# Side-chain changes in a minibinder against methylglyoxal synthase

The target was methylglyoxal synthase from Clostridium acetobutylicum, an enzyme that makes methylglyoxal from dihydroxyacetone phosphate. The site spanned several helices, a neighboring loop and the C-terminal tail.

Target sequence: MNSKKKIALVAHDNRKKALISWCEANSEVLSNHSLCGTGTTAKLIKEATGLEVFPYKSGPMGGDQQIGAAIVNEDIDFMIFFWDPLTAQPHDPDVKALLRISVLYDIPIAMNESTAEFLIKSPIMKEQHERHIIDYYQKIRKDNF

Starting binder, 69 residues: STPVDRVAQRLADAIARFERRYGDRATHAHKVKLGNELLDILEAAKAKGEIDESWFKLFIAYLFIYFNQ

A model of the two together, with the target as the first chain:
Amino acid sequence: MNSKKKIALVAHDNRKKALISWCEANSEVLSNHSLCGTGTTAKLIKEATGLEVFPYKSGPMGGDQQIGAAIVNEDIDFMIFFWDPLTAQPHDPDVKALLRISVLYDIPIAMNESTAEFLIKSPIMKEQHERHIIDYYQKIRKDNF
Amino acid sequence: STPVDRVAQRLADAIARFERRYGDRATHAHKVKLGNELLDILEAAKAKGEIDESWFKLFIAYLFIYFNQ
């Protein structure tokens, strides 16, 4: 990932206020980077902070899968994803699939304020950082493992 | 249905046929052949413009997860 980061900002409904507050507190740092999020979350962050946030739309396989595609294509460098562990979500399987993609493609993911704080204050926010990704196409083509 | 949904369905159908034929008795050689078939489906779909590079890579990641259950 380049020194200018491509950051995904995602939250469940009951976590959106916490995400917006975090974005407000860190708006100066975030303004130096490229931001994206789901449509409702992107709109709320723009309204609260004036930050430019690219909205992902719901796709044929769901909005979280668009974020997954962006991760694997290096269009997202890391993700702030404040999800709600207390309320049943209609699309909870997409959360698990997104976490698996994030691990396979070695992106940082912060699921709470404390982890987001550690991430945004890291010197790596201003540096190039290489991800440790294997060639999954070749793994299947040659060896299936 | 969208082009992406149709590609996903073609992968799912191929996997379903494989599982009906072999199930838990699939050898490594059987799985290698399936993997190449699925990648050929994805390459053809990308060449036709049904999926872009992002979806192509995402489907590959899903296939890798499937093979490593």
């Amino acid at each position: 990932m380049n020194s200018k980061k491509k950051i995904a900002l995602v939250a469940h409904d009951n976590r959106k206020k916490a995400l917006i507050s975090w974005c407000e507190a860190n708006s100066e740092v975030l303004s130096n980077h490229s931001l994206c999020g789901t449509g409702t979350t992107a709109k709320l962050i723009k309204e609260a902070t004036g930050l430019e946030v690219f909205p992902y739309k719901s796709g044929p396989m769901g909005g979280d899968q668009q974020i997954g595609a962006a991760i694997v294509n290096e269009d997202i460098d890391f993700m702030i994803f404040f999800w709600d562990p207390l309320t049943a979500q209609p699309h909870d399987p997409d959360v698990k699939a997104l976490l698996r993609i994030s691990v396979l493609y070695d992106i940082p993911i912060a699921m709470n304020e404390s982890t987001a704080e550690f991430l945004i204050k890291s010197p790596i926010m201003k540096e190039q950082h290489e991800r440790h990704i294997i060639d999954y196409y070749q793994k299947i083509r040659k060896d299936n493992f | 249905s969208t082009p992406v949904d149709r590609v996903a369905q073609r992968l799912a159908d191929a996997i379903a046929r494989f599982e009906r034929r072999y199930g838990d008795r699939a050898t490594h050689a059987h799985k290698v052949k399936l993997g190449n078939e699925l990648l050929d489906i994805l390459e053809a779909a990308k060449a036709k413009g049904e999926i872009d590079e992002s979806w192509f890579k995402l489907f590959i990641a899903y296939l890798f997860i499937y093979f490593n259950q």

All structures were computed, and each outcome is a prediction from a modeled interface, not a measurement. Each step was compared with the baseline, the best design up to that point. Residues belong to the binder unless marked as the target's.

## Helix 3 and the target's helices

The first step was Ser54Ala+Phe67Leu, both in helix 3. Ser54 had touched target Ala69 and hydrogen-bonded to target Asn73, while Phe67 only grazed target Ile140. Relative to the start, this design was predicted to bind better, and it became the baseline.

Ala54 kept both neighbors without the hydrogen bond, and Leu67 settled against target Ile140 and Phe145. Leucine may have fitted better than a rigid ring, and alanine suits helices, but neither mutation was tested alone.

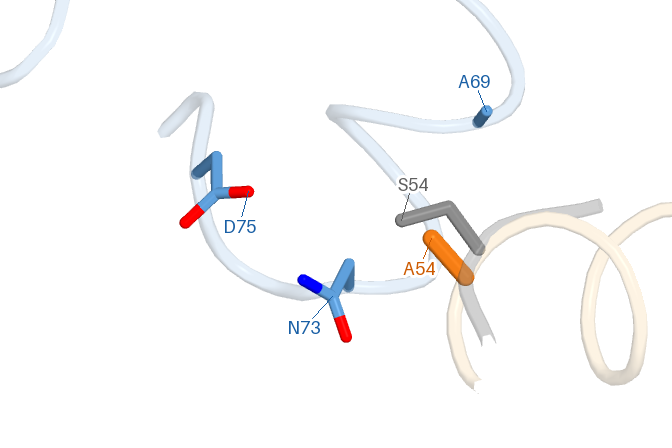
Ser54Ala is shown with the old side chain gray, the new one orange, and target Ala69, Asn73 and Asp75 blue. Here and below, any dashes link polar atoms that lie close in one sampled model; a bond that most other predictions lack is treated as absent in the text.

Ile65Asp put a charge where isoleucine had rested on target Arg100 and Leu104. With this mutation, predicted binding weakened sharply, so Ile65 stayed. Asp65 formed a salt bridge with the arginine but left the leucine. The ion pair probably could not repay the lost nonpolar packing and the cost of stripping water from a carboxylate.

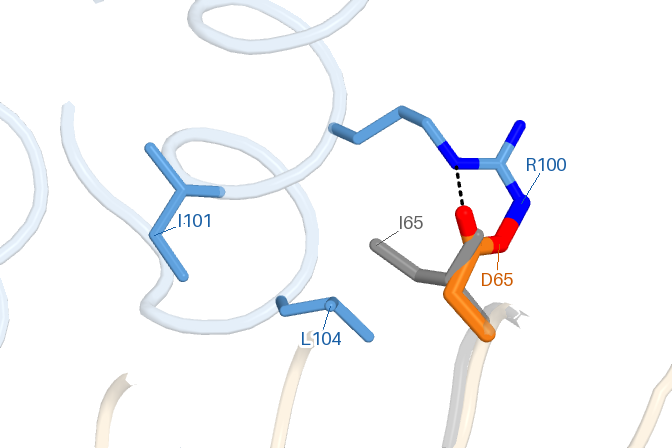
Ile65Asp is shown beside target Arg100, Ile101 and Leu104.

## Helix 2 and the region around target Arg141

Leu39His+Asp40Ile changed adjacent residues in helix 2. Leu39 had nestled among target Tyr137, Ile140 and Arg141, and Asp40 had formed a salt bridge with that arginine. Introducing the pair was predicted to lower binding greatly, and it was dropped. No reliable bound arrangement emerged. A polar ring in a nonpolar spot, the missing charge, or both could have been responsible.

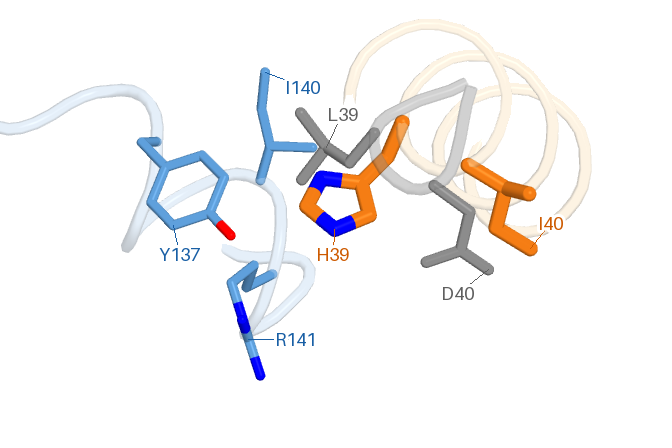
Leu39His+Asp40Ile is shown with target Tyr137, Ile140 and Arg141.

Next came Asn36His+Glu43Asp+Tyr62Gln. Asn36 had hydrogen-bonded to target Arg141, Glu43 had engaged target Tyr137 and Arg141, and Tyr62 in helix 3 had leaned on target Ile101. Relative to the baseline, the combination was expected to bind better, and it was carried forward.

His36 lay against target Arg141 and hydrogen-bonded to target Asp143 and the backbone of target Ile140 and Arg141. Asp43 preserved glutamate's hydrogen bond and salt bridge, while Gln62 traded packing for a hydrogen bond to target Gln65. The wider polar network may have helped, though no single mutation could be credited.

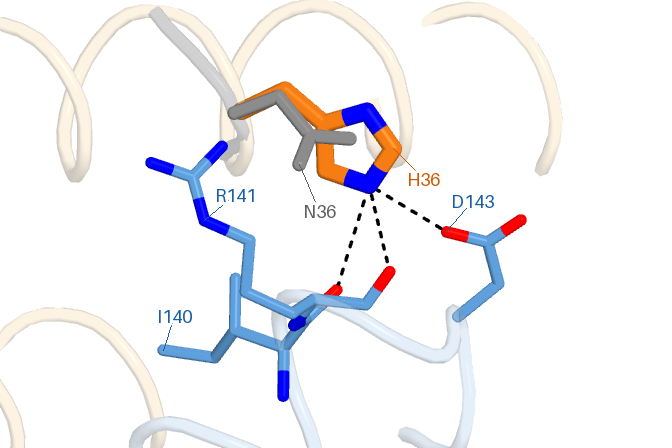
Asn36His is shown with target Ile140, Arg141 and Asp143.

His36Gln then replaced the histidine that bridged the target's backbone and its Asp143. With glutamine, modeled binding held about steady, and His36 was retained. Gln36 kept the backbone bonds and hydrogen-bonded to the side chain of target Arg141, while His28 picked up target Asp143. Either polar residue seemed able to serve here.

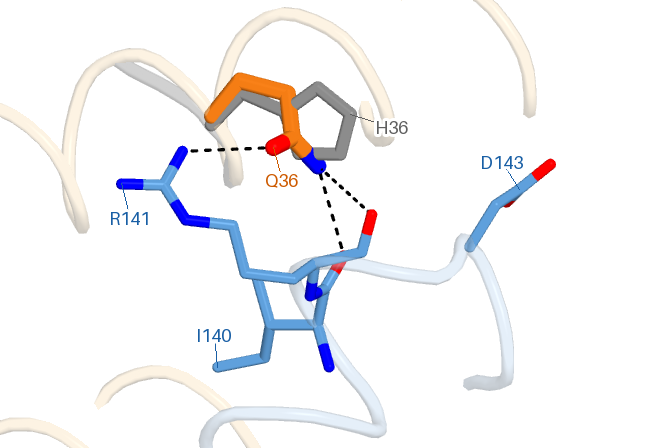
His36Gln is shown with target Ile140, Arg141 and Asp143.

## The target's C-terminal helix and tail

His28Glu+Ile60Trp+Asn68Tyr spanned helices 2 and 3. His28 and Asn68 had both touched target Phe145, and Ile60 had lain against target Tyr136 and Tyr137. Introducing all three was expected to lower binding severely, and the baseline stood. The binder could not be placed with confidence, so contacts offered no explanation. Crowding by the larger rings was one possibility.

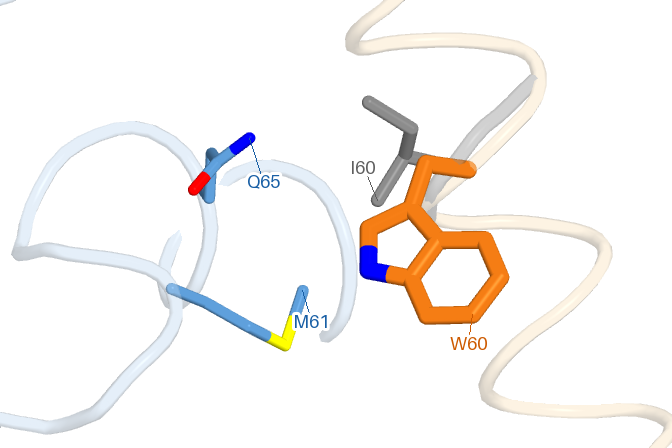
Ile60Trp is shown near target Met61 and Gln65, with the old binder laid onto the new pose.

His28Lys changed only the histidine beside target Phe145. Relative to the baseline, it was predicted to bind about the same and was not adopted. Lys28 kept that contact and hydrogen-bonded to the backbone of target Asp143 and Phe145, but His36 lost its bond to target Ile140. The gains and the loss may have offset each other.

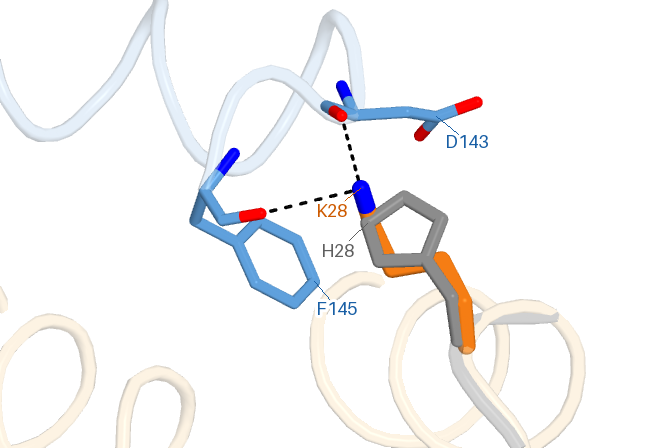
His28Lys is shown with target Asp143 and Phe145.

Phe64Gln removed a helix 3 ring surrounded by target Leu104, Tyr136, Lys139, Ile140 and Phe145. With this mutation, computed binding fell steeply, so Phe64 remained. Gln64 reached only target Tyr136 and Ile140, and contacts shifted elsewhere, with Asn68 leaving target Phe145. A smaller, polar amide was probably a poor filler for this largely hydrophobic pocket.

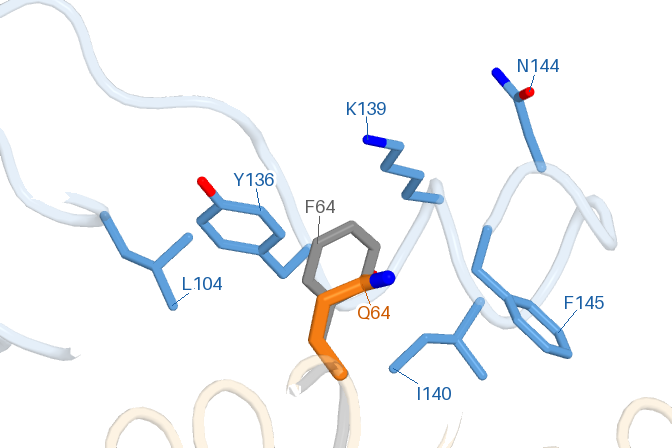
Phe64Gln is shown among target Leu104, Tyr136, Lys139, Ile140, Asn144 and Phe145.

Ile60Val trimmed one carbon from the side chain facing target Tyr136 and Tyr137. Introducing it was predicted to raise binding, and it joined the baseline. Val60 still touched both tyrosines. Leu63 now reached target Ile140 and Trp55 reached target Gln66, although His36 stopped packing against target Arg141. The smaller residue may have let helix 3 seat more closely.

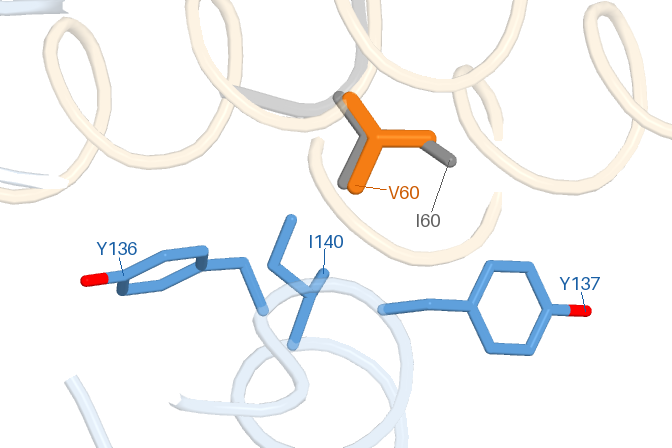
Ile60Val is shown with target Tyr136, Tyr137 and Ile140.

## The edges near target Pro60 and Phe145

Asp5Glu lengthened a helix 1 residue that had no persistent target contact in the baseline. With glutamate, predicted binding improved slightly, and the mutation was kept. Glu5, Thr2 and Val4 all met target Pro60, and Ala8 met target Met61. Since the charge was unchanged, the extra reach probably helped this end of the binder rest on the loop.

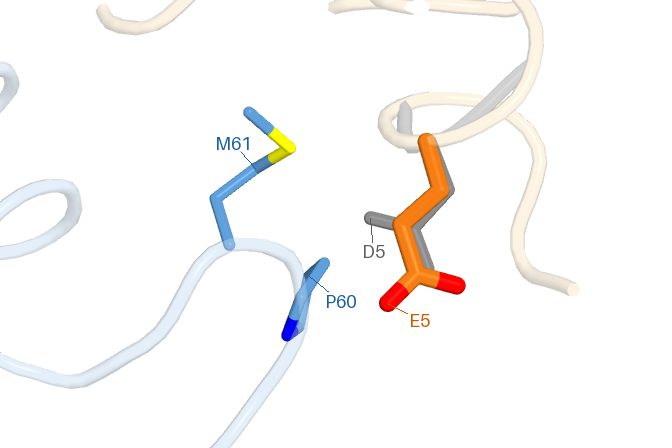
Asp5Glu is shown with target Pro60 and Met61.

His28Ile put a branched hydrocarbon in place of the histidine on target Phe145. Relative to the baseline, it was expected to bind about equally well, and His28 stayed. Ile28 made no lasting target contact, while Phe64 gained one with target Leu104. The contact at position 28 therefore appeared dispensable.

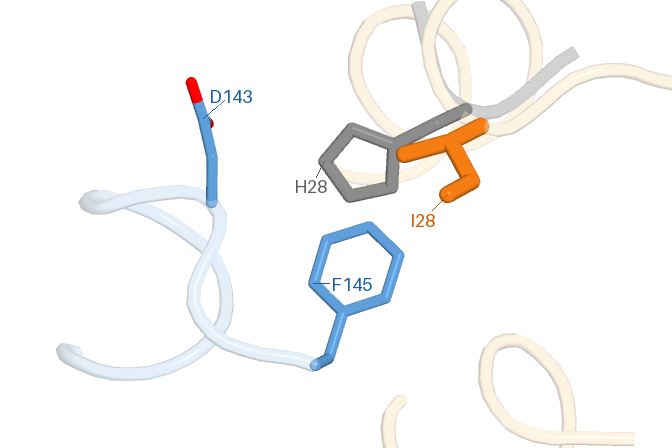
His28Ile is shown with target Asp143 and Phe145.

Asn68Trp enlarged a residue at the end of helix 3 that had touched target Phe145. Introducing it was expected to lower binding substantially, and it was set aside. Trp68 still met the phenylalanine, but Thr2, Val4 and Glu5 all lost target Pro60, despite new contacts for His36 and Lys57. The bulky ring may have tilted the binder away from that loop.

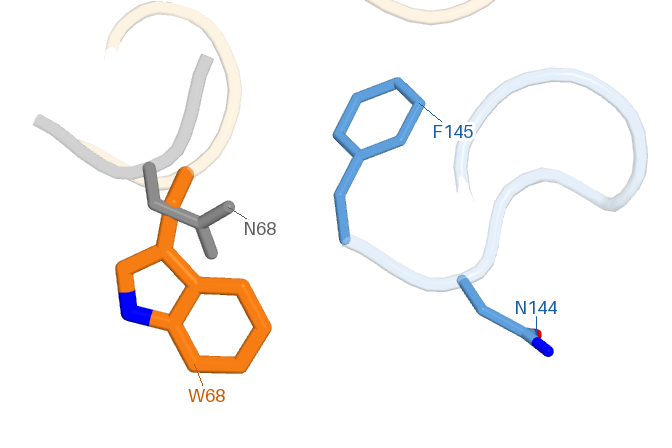
Asn68Trp is shown with target Asn144 and Phe145.

Asn68Lys swapped the same asparagine on target Phe145 for a long, charged chain. With lysine, modeled binding weakened, so Asn68 was retained. Lys68 kept the contact, but Lys31 lost target Phe145, Glu5 lost target Pro60 and Trp55 lost target Ala69. Space again seemed limited, with flexible lysine perhaps less disruptive than tryptophan.

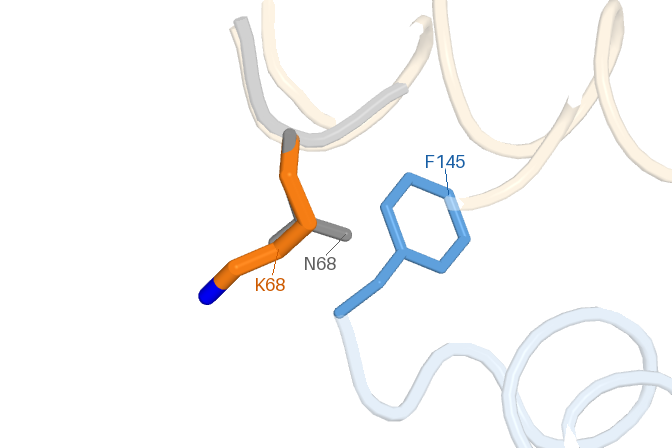
Asn68Lys is shown beside target Phe145.

Glu5Phe placed an aromatic ring where glutamate had touched target Pro60. Relative to the baseline, it was predicted to bind about the same, and Glu5 stayed. Phe5 covered target Pro60 and Met61, Val4 moved from the proline to the methionine, and Phe59 joined it there. Leu58, however, lost target Val72. Reach may have mattered more than charge at position 5.

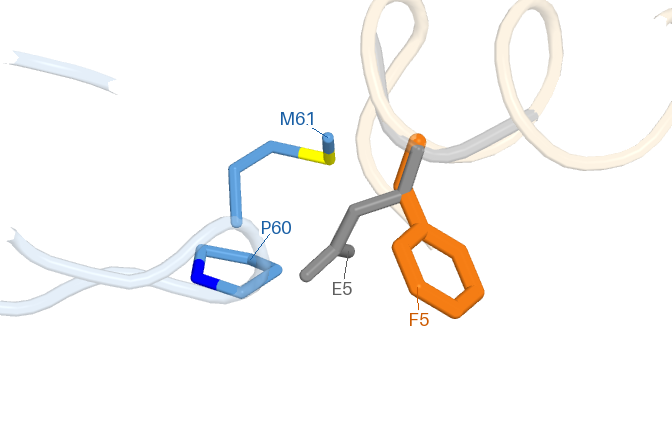
Glu5Phe is shown with target Pro60 and Met61.

Val32Arg+Asp43Leu altered helix 2. Val32 had touched target Asp143 and Phe145, while Asp43 had hydrogen-bonded to target Tyr137 and paired with target Arg141. Introducing both was predicted to lower binding, and neither was kept.

Arg32 formed a salt bridge with target Asp143 but left target Phe145. Leu43 retained only packing against target Tyr137, and the binder's N-terminal residues lost target Pro60. The new ion pair apparently did not cover these losses, though the two mutations' effects could not be separated.

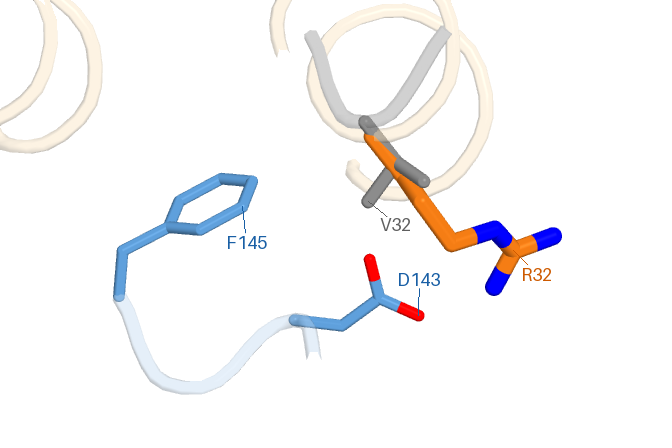
Val32Arg is shown with target Asp143 and Phe145.

## The whole interface

The best design carried Asp5Glu+Asn36His+Glu43Asp+Ser54Ala+Ile60Val+Tyr62Gln+Phe67Leu and was predicted to bind far better than the start, with a confidently modeled interface.

Final sequence: STPVERVAQRLADAIARFERRYGDRATHAHKVKLGHELLDILDAAKAKGEIDEAWFKLFVAQLFIYLNQ

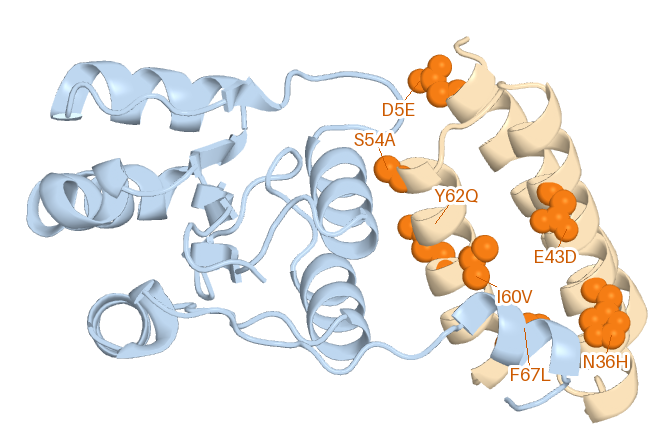
The final complex is shown with the target pale blue, the binder pale orange and the side chains that differ from the start as orange spheres.

The predictions favored a nonpolar face on helix 3, with an aromatic ring at 64, isoleucine at 65 and compact valine at 60. Trp55, Leu58 and helix 2's Leu39 also packed broadly, though none was changed alone. Ala54, Gln62 and Leu67 were supported only in combinations.

Around target Arg141, the favored designs offered histidine or glutamine for hydrogen bonding at 36 and acidic residues at 40 and 43, with the acids tested only in grouped mutations. At the edges, position 5 modestly favored enough length to reach target Pro60, and position 28 tolerated histidine, lysine or isoleucine.

The predictions argued against polar replacements at 64 and 65, larger side chains at 68, and new salt bridges gained at the expense of existing packing.